# Fitting a helical binder to a greasy sheet with charged edges

A patch of exposed beta sheet sets a binder two chemical tasks. Its methionines, isoleucines and aromatic rings offer a surface to bury away from water, while the charged side chains around them need either water or a suitable partner. The target here, the YcgL domain-containing protein WN56_02940 from Gammaproteobacteria, presents such a patch to an 86-residue minibinder.

All the structures are computed, and every verdict on binding is a prediction from a modeled interface, with nothing measured.

The target sequence: MYCAIYRSKKKEGTYLYLAEKDKFDDVPEALMNSFGQPEFAMMINLDKRDKLAVVDINKVKQSLQSDGFFVQLPPPPDAALQAIRNKNEKL

The starting binder: SEEYYERVKLKNKDDLLERFKKVIIEEKGDSAKDIIADFADIIKYSENAEQLIEAMYIFAYISALKAKRLLRKLKEAIDEHIKENN

This is the structural model for those sequences.
Amino acid sequence: MYCAIYRSKKKEGTYLYLAEKDKFDDVPEALMNSFGQPEFAMMINLDKRDKLAVVDINKVKQSLQSDGFFVQLPPPPDAALQAIRNKNEKL
Amino acid sequence: SEEYYERVKLKNKDDLLERFKKVIIEEKGDSAKDIIADFADIIKYSENAEQLIEAMYIFAYISALKAKRLLRKLKEAIDEHIKENN
Repeated sequence: MYCAIYRSKKKEGTYLYLAEKDKFDDVPEALMNSFGQPEFAMMINLDKRDKLAVVDINKVKQSLQSDGFFVQLPPPPDAALQAIRNKNEKL
Repeated sequence: SEEYYERVKLKNKDDLLERFKKVIIEEKGDSAKDIIADFADIIKYSENAEQLIEAMYIFAYISALKAKRLLRKLKEAIDEHIKENN
């Protein structure tokens, strides 16, 4: 399964995966407005690997098949620190 | 430097791929085959040197490729290719 990956200049760390290069028809207008002008980054073959670094590869494949796109959000910067802060506030 | 690479269109992509193959084989040995295929696609879809360099780093990040030394050597190969073909 090949897909096209686009970078967002507007939302740093956000990537858009398309089942077909340059086919944005299936992407909701509100999402495209939030994403901004897509910058093509690369084609990738998802079948050549078992995992991706940040997102679940099976979730990506399922979304590409069902919706024609997938949006990768940046990971939370301090998830462990955020959890500690939340506990301290309750105490 | 970013402005410089944006101005450099990629010429003679077959030569560039051969340079990449040599580096990838030296760095990854028997693991090189799939990595070469991925970088061949990256070269194919890149119009200028800035797009190529950016795509290499995005690929390493997205695919969890541990490639710090590899990417440095590939960028050096891009610089030599540009010097000899532009």

The binder approaches mainly with helices 3 and 4. On helix 3, D38 forms a salt bridge with target R49, D41 hydrogen-bonds to target Y2, and Y45 lies against target K21, F40 and M43. Helix 4 contributes the hydrophobic group I58, F59, Y61 and I62. Each variant is built on the best design so far, the current lead, and compared with it.

## 1. Position 34

Changing D to L at position 34, on helix 3, scores below the starting design. The aspartate has no steady target contact, yet with leucine the binder cannot be placed reliably. The contacts do not explain this, and the start remains the lead.

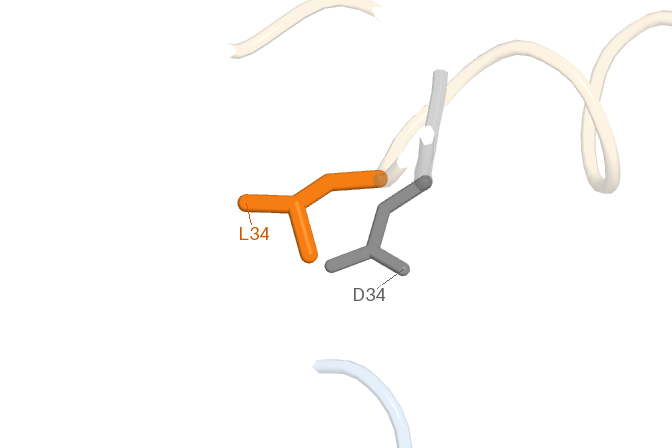
D to L at position 34, laid onto the earlier pose, with the old side chain gray and the new one orange; target residues, blue elsewhere, are too distant to appear. The close-ups each come from a single predicted structure, whose polar contacts are dashed; the text counts only contacts that most of the models share.

## 2. Position 37

With A to S at position 37, the design scores above the current lead and replaces it. Both side chains only graze target K48 from helix 3, while binder I58 takes over from I42 against target M42. A hydroxyl may suit a neighboring lysine better than a methyl does, though no hydrogen bond appears here.

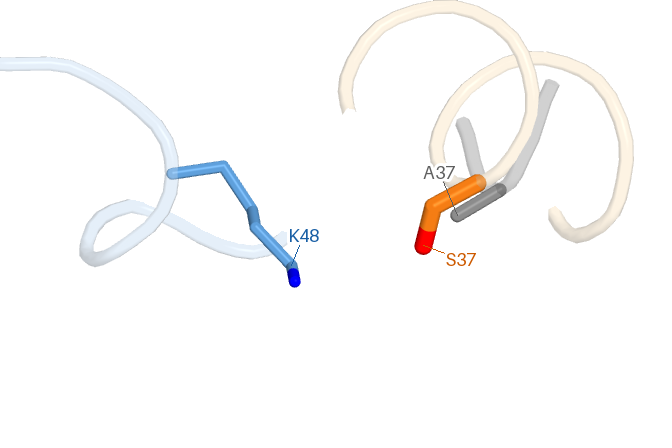
A to S at position 37, beside target K48.

## 3. Positions 54 and 61

Two helix 4 changes, E to D at position 54 and Y to R at position 61, together score above the lead and are carried forward. The shorter acid keeps the salt bridge to target R7 and no longer sits close to the like-charged target E39. Binder I58 also gains contact with R7. Arginine, however, gives up the tyrosine's packing against target Y15 and V54. Reduced repulsion may outweigh that loss, but neither change is tested alone.

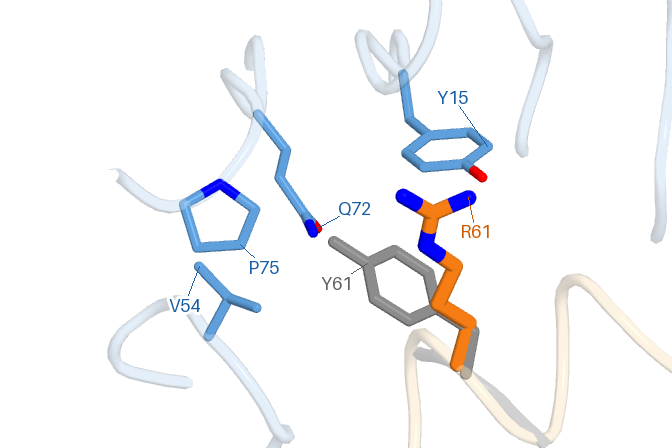
Y to R at position 61, with target Y15, V54, Q72 and P75.

## 4. Positions 45 and 64

Combining Y to W at position 45 with A to M at position 64 scores below the lead, so both are dropped. Tryptophan retains target F40 and M43 and reaches K21. Methionine, in the loop after helix 4, spreads from target A53 onto K51 and L52. Meanwhile, binder D34 loses a salt bridge that it makes to target K48 in the lead. Touching more of the target evidently does not guarantee a better fit.

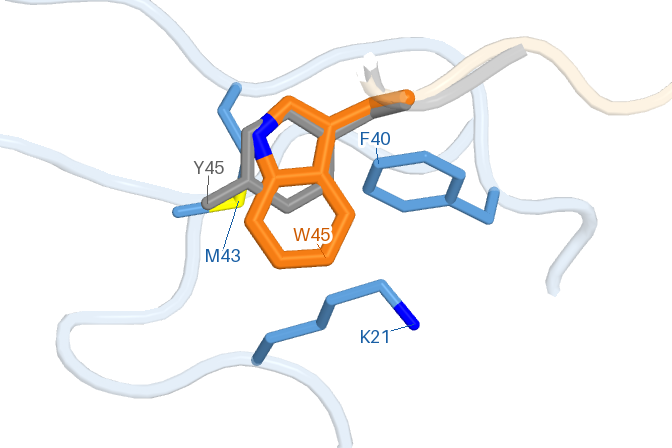
Y to W at position 45, with target K21, F40 and M43.

## 5. Positions 50, 61 and 64

This variant carries E to K at position 50, R to Y at position 61 and A to G at position 64. It scores above the lead, and all three changes stay. The restored tyrosine again covers target Y15 and V54, a plausible source of the gain, although it cannot be credited separately. The other contacts look less helpful: glycine only skims target A53, K50 approaches the positive target R7 where glutamate had no steady partner, and binder D54 now lies near target E39.

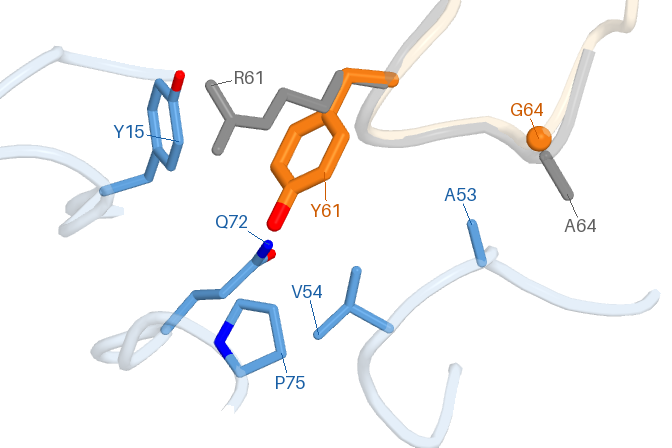
R to Y at position 61 and A to G at position 64, with target Y15, A53, V54, Q72 and P75.

## 6. Positions 6 and 59

E to K at position 6 plus F to Y at position 59 scores about level with the lead, which stands. On helix 1, the new lysine comes near target K9, a like charge, where glutamate made no lasting contact. On helix 4, either ring rests on target M42 and I44, so that swap looks conservative. Binder I42 also regains target M42.

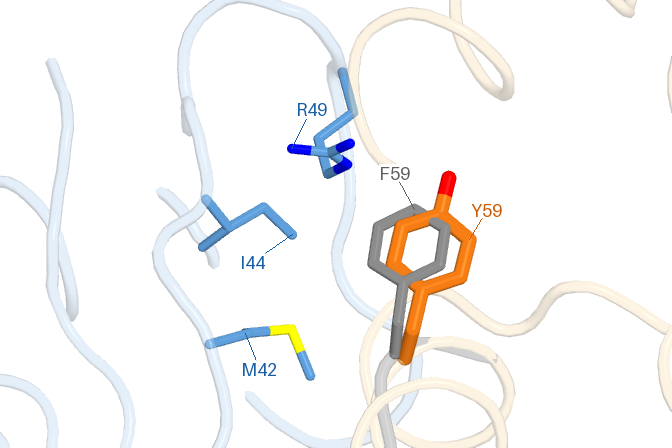
F to Y at position 59, with target M42, I44 and R49.

## 7. Positions 6 and 34

Pairing E to K at position 6 with D to L at position 34 roughly ties the lead, and neither is kept. Position 6 has no steady target contact before or after. Leucine gives up the aspartate's salt bridge and merely brushes target K48, which suggests that this bridge is dispensable.

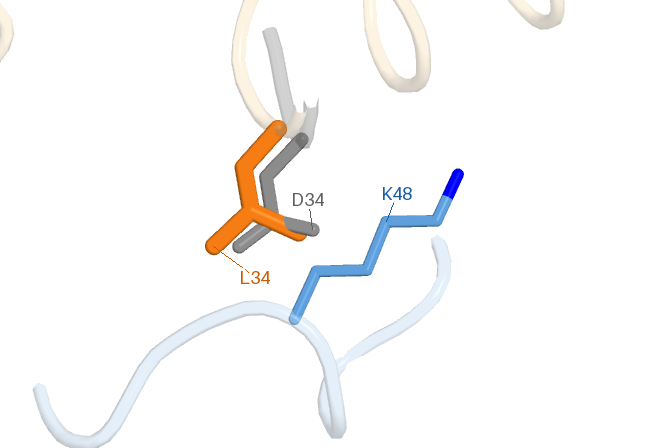
D to L at position 34, beside target K48.

## 8. Position 59

On its own, F to Y at position 59 scores about even with the lead. The ring still lies against target M42 and I44. Binder I42 picks up target M42 and binder K50 forms a salt bridge to target E39, but these additions bring no clear benefit, and the lead is unchanged.

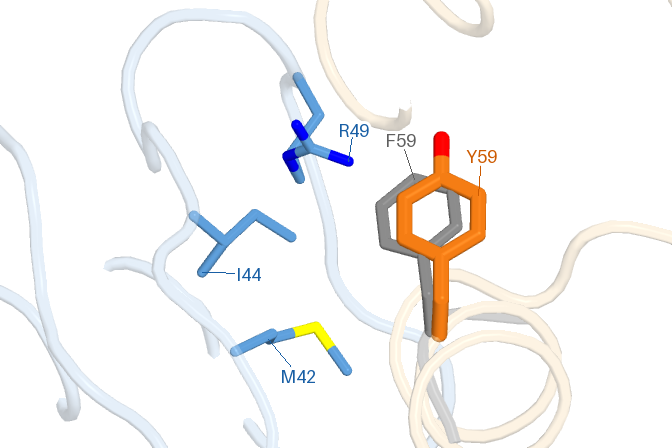
F to Y at position 59, near target M42, I44 and R49.

## 9. Positions 34 and 59

Together, D to L at position 34 and F to Y at position 59 score above the lead, and this variant takes over. Leucine now packs against target K48 in place of the salt bridge, presumably using the lysine's hydrocarbon stem. Y59 holds target M42 and I44, and the extra contacts of variant 8 return. Binder I62 shifts from target I5 and Y15 to M42.

Since tyrosine alone makes little difference, leucine appears to help in this setting. The same leucine hurts in variant 1 and is part of a tie in variant 7, so its value seems to depend on the rest of the binder.

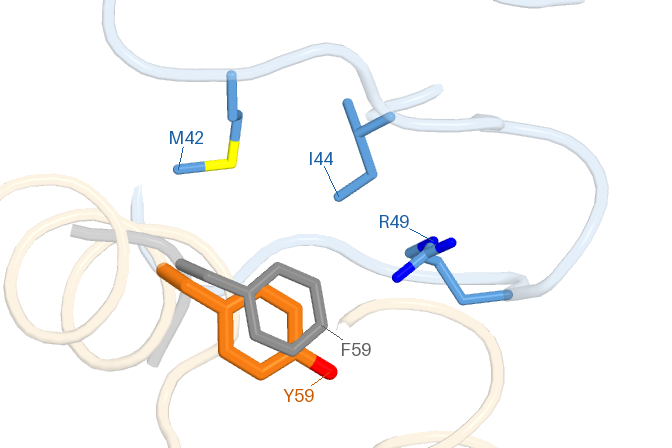
F to Y at position 59, shown with target M42, I44 and R49.

## 10. Position 41

Switching D to H at position 41, on helix 3, scores below the lead and is set aside. Histidine preserves the hydrogen bond and packing with target Y2, but loses the salt bridge that aspartate now makes to target K48. Binder S37 also stops packing against that lysine. The likely lesson is that negative charge matters here, and a mostly neutral ring does only part of the job.

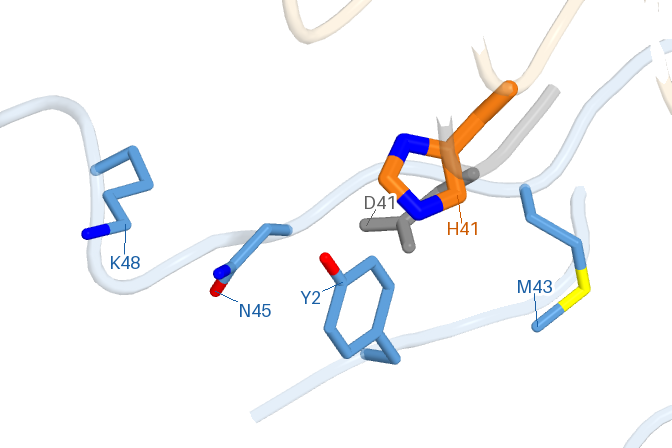
D to H at position 41, with target Y2, M43, N45 and K48.

## 11. Positions 38 and 50

D to N at position 38 with K to Y at position 50 scores far below the lead, and both are discarded. Asparagine reduces the salt bridge with target R49 to a hydrogen bond. Tyrosine hydrogen-bonds to target R7 but gives up the bridge to target E39. Binder I42, I58 and Y59 also lose contact with target M42, A41 and I44, respectively. The charge pairs may help seat the hydrophobic face, though the two changes cannot be judged separately.

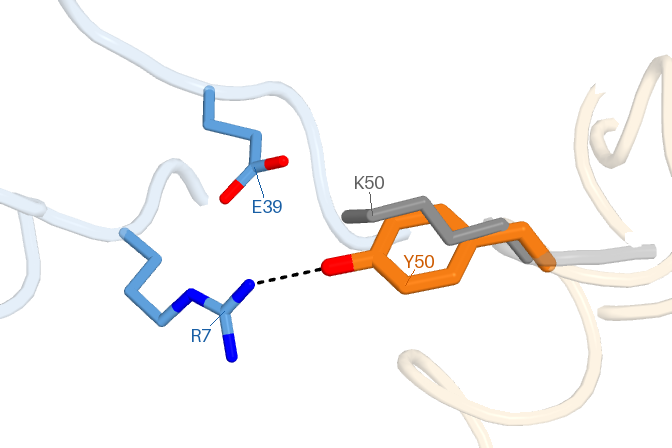
K to Y at position 50, with target R7 and E39.

## 12. Positions 37, 54 and 85

Here the changes are S to E at position 37, D to N at position 54 and N to Y at position 85. They score on a par with the lead and are not adopted. Glutamate replaces serine's hydrogen bond and packing at target K48 with a salt bridge, while asparagine loses the bridge to target R7. Position 85, on helix 5, has no steady target contact either way. The gain and loss may cancel, or both may be small.

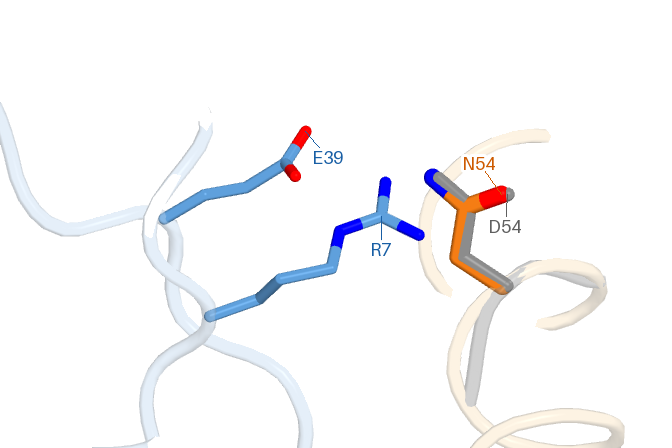
D to N at position 54, with the old binder laid onto the new pose beside target R7 and E39.

## 13. Positions 50, 55 and 62

A variant with K to Y at position 50, A to I at position 55 and I to V at position 62 scores far below the lead, which stays. In the lead, K50 pairs with target E39, A55 just reaches target A41 and M42, and I62 rests on M42 while its backbone hydrogen-bonds to that of target A53. The variant has no trustworthy pose, so crowding at 55 and lost packing at 62 are only possibilities.

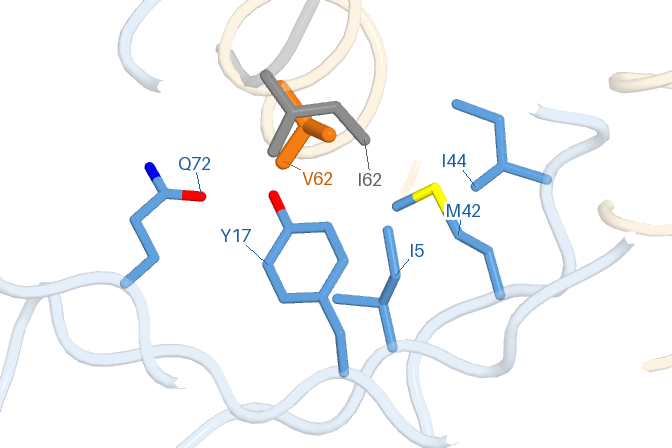
I to V at position 62, with target I5, Y17, M42, I44 and Q72.

## 14. Positions 34, 38 and 45

Helix 3 receives L to V at position 34, D to L at position 38 and Y to S at position 45. The result scores far below the lead and is dropped. No dependable pose emerges. The replaced side chains had engaged target K48, R49, and the F40 and M43 patch, respectively, so the helix probably loses several supports at once.

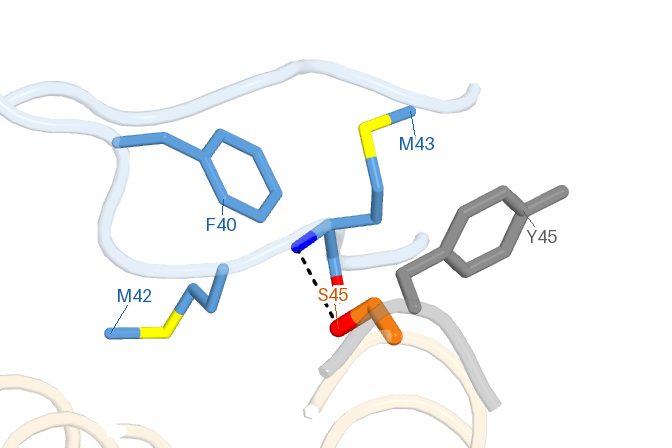
Y to S at position 45, with target F40, M42 and M43.

## 15. Position 55

A single change, A to E at position 55, scores far below the lead and leaves the binder's placement uncertain. Alanine makes only light contact with target A41 and M42, but light contact need not mean spare room. Glutamate would probably push both bulk and charge against a nonpolar surface. A need for a small residue would also fit the isoleucine in variant 13. Alanine stays.

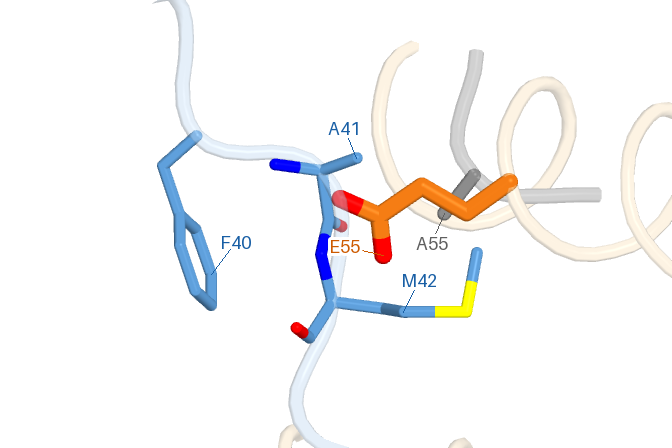
A to E at position 55, laid onto the earlier pose near target F40, A41 and M42.

## 16. Position 54

Changing D to Q at position 54 scores about the same as the lead, so aspartate remains. Glutamine exchanges the salt bridge to target R7 for a hydrogen bond to target E39, removing a like-charge pairing. Binder K50 loses its own bridge to E39 and sits near target K9 instead of R7. Together with variant 12, this suggests that the charged edge accepts several polar arrangements.

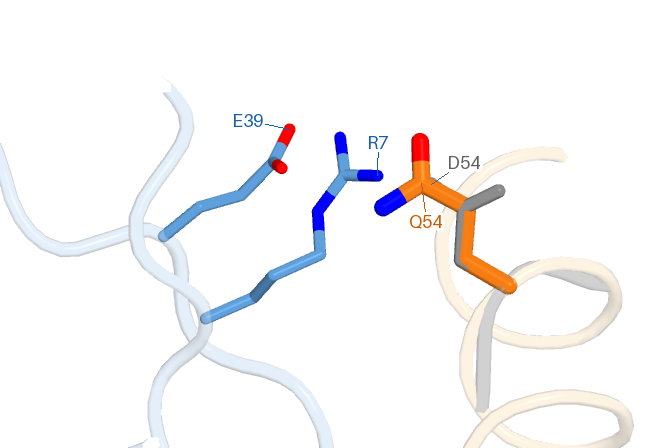
D to Q at position 54, with target R7 and E39.

## 17. Positions 34, 41 and 58

With L to E at position 34, D to S at position 41 and I to A at position 58, the design scores far below the lead and is not kept. Glutamate hardly reaches target K48, and serine loses the aspartate's hold on target Y2 and K48. Where isoleucine spans target R7, Y15, A41 and M42, alanine retains only Y15. Both polar and hydrophobic losses probably contribute, in unknown shares.

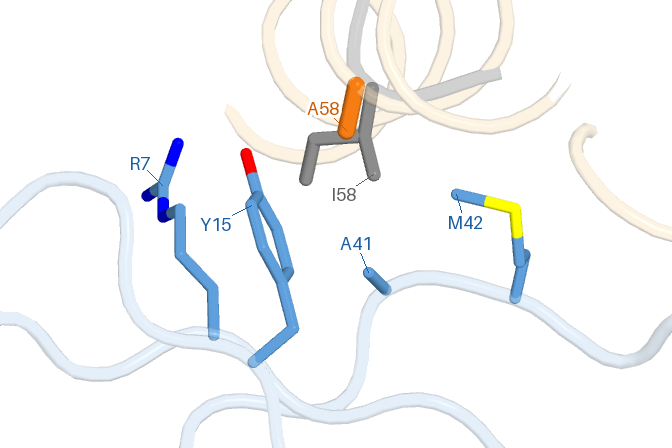
I to A at position 58, with target R7, Y15, A41 and M42.

## 18. Positions 38, 59 and 64

D to Y at position 38, Y to L at position 59 and G to V at position 64 together score far below the lead, which holds. The changes remove the acid facing target R49 and the ring on target M42 and I44, and add bulk beside target A53. Any of these could matter, but the pose is too uncertain to tell.

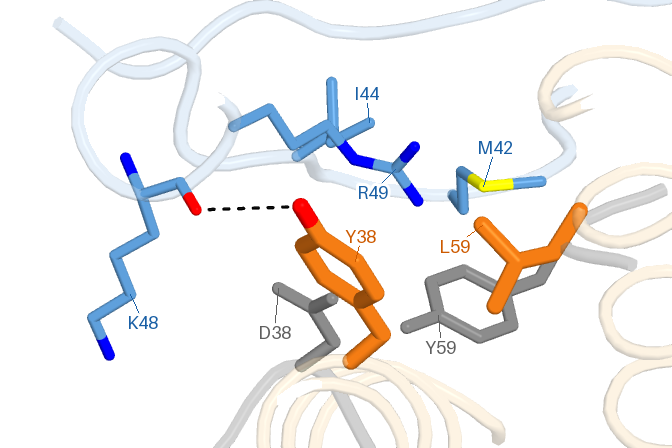
D to Y at position 38 and Y to L at position 59, with target M42, I44, K48 and R49.

## The best design

Variant 9 is the overall best. It scores far above the start and has a confidently predicted interface. It differs from the start by carrying L34, S37, K50, D54, Y59 and G64.

Its sequence: SEEYYERVKLKNKDDLLERFKKVIIEEKGDSAKLIISDFADIIKYSENAKQLIDAMYIYAYISGLKAKRLLRKLKEAIDEHIKENN

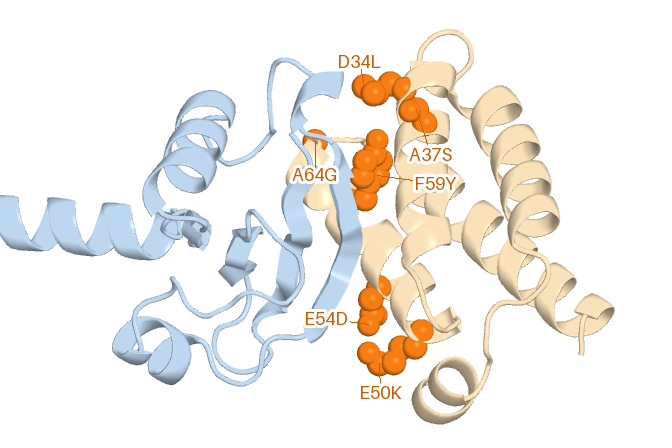
The whole final complex, with the target pale blue, the binder pale orange and the side chains that differ from the start as orange spheres.

## What this target wants from a binder

The predictions favor a hydrophobic center, with binder I42, I58, Y59 and I62 gathered around target M42. Aromatic rings extend it, with binder Y45 on target F40 and M43, and binder Y61 on target Y15 and V54. Either phenylalanine or tyrosine appears to serve at position 59.

Along helix 3, they favor acids facing the target's bases: D38 for target R49, and D41 for target K48 as well as Y2. The evidence is cleanest for D41, which is changed alone. Serine at 37 and, in the right setting, leucine at 34 complete the surroundings of target K48. Binder position 54 is more forgiving and accepts neutral amides.

The models argue against a large or charged residue at position 55, and against combinations that remove the acids at 38 or 41 or shrink the hydrophobic side chains. Enlarging positions 45 and 64 together also lowers predicted binding. What they favor is a close nonpolar fit across the sheet, with matching charges at its rim.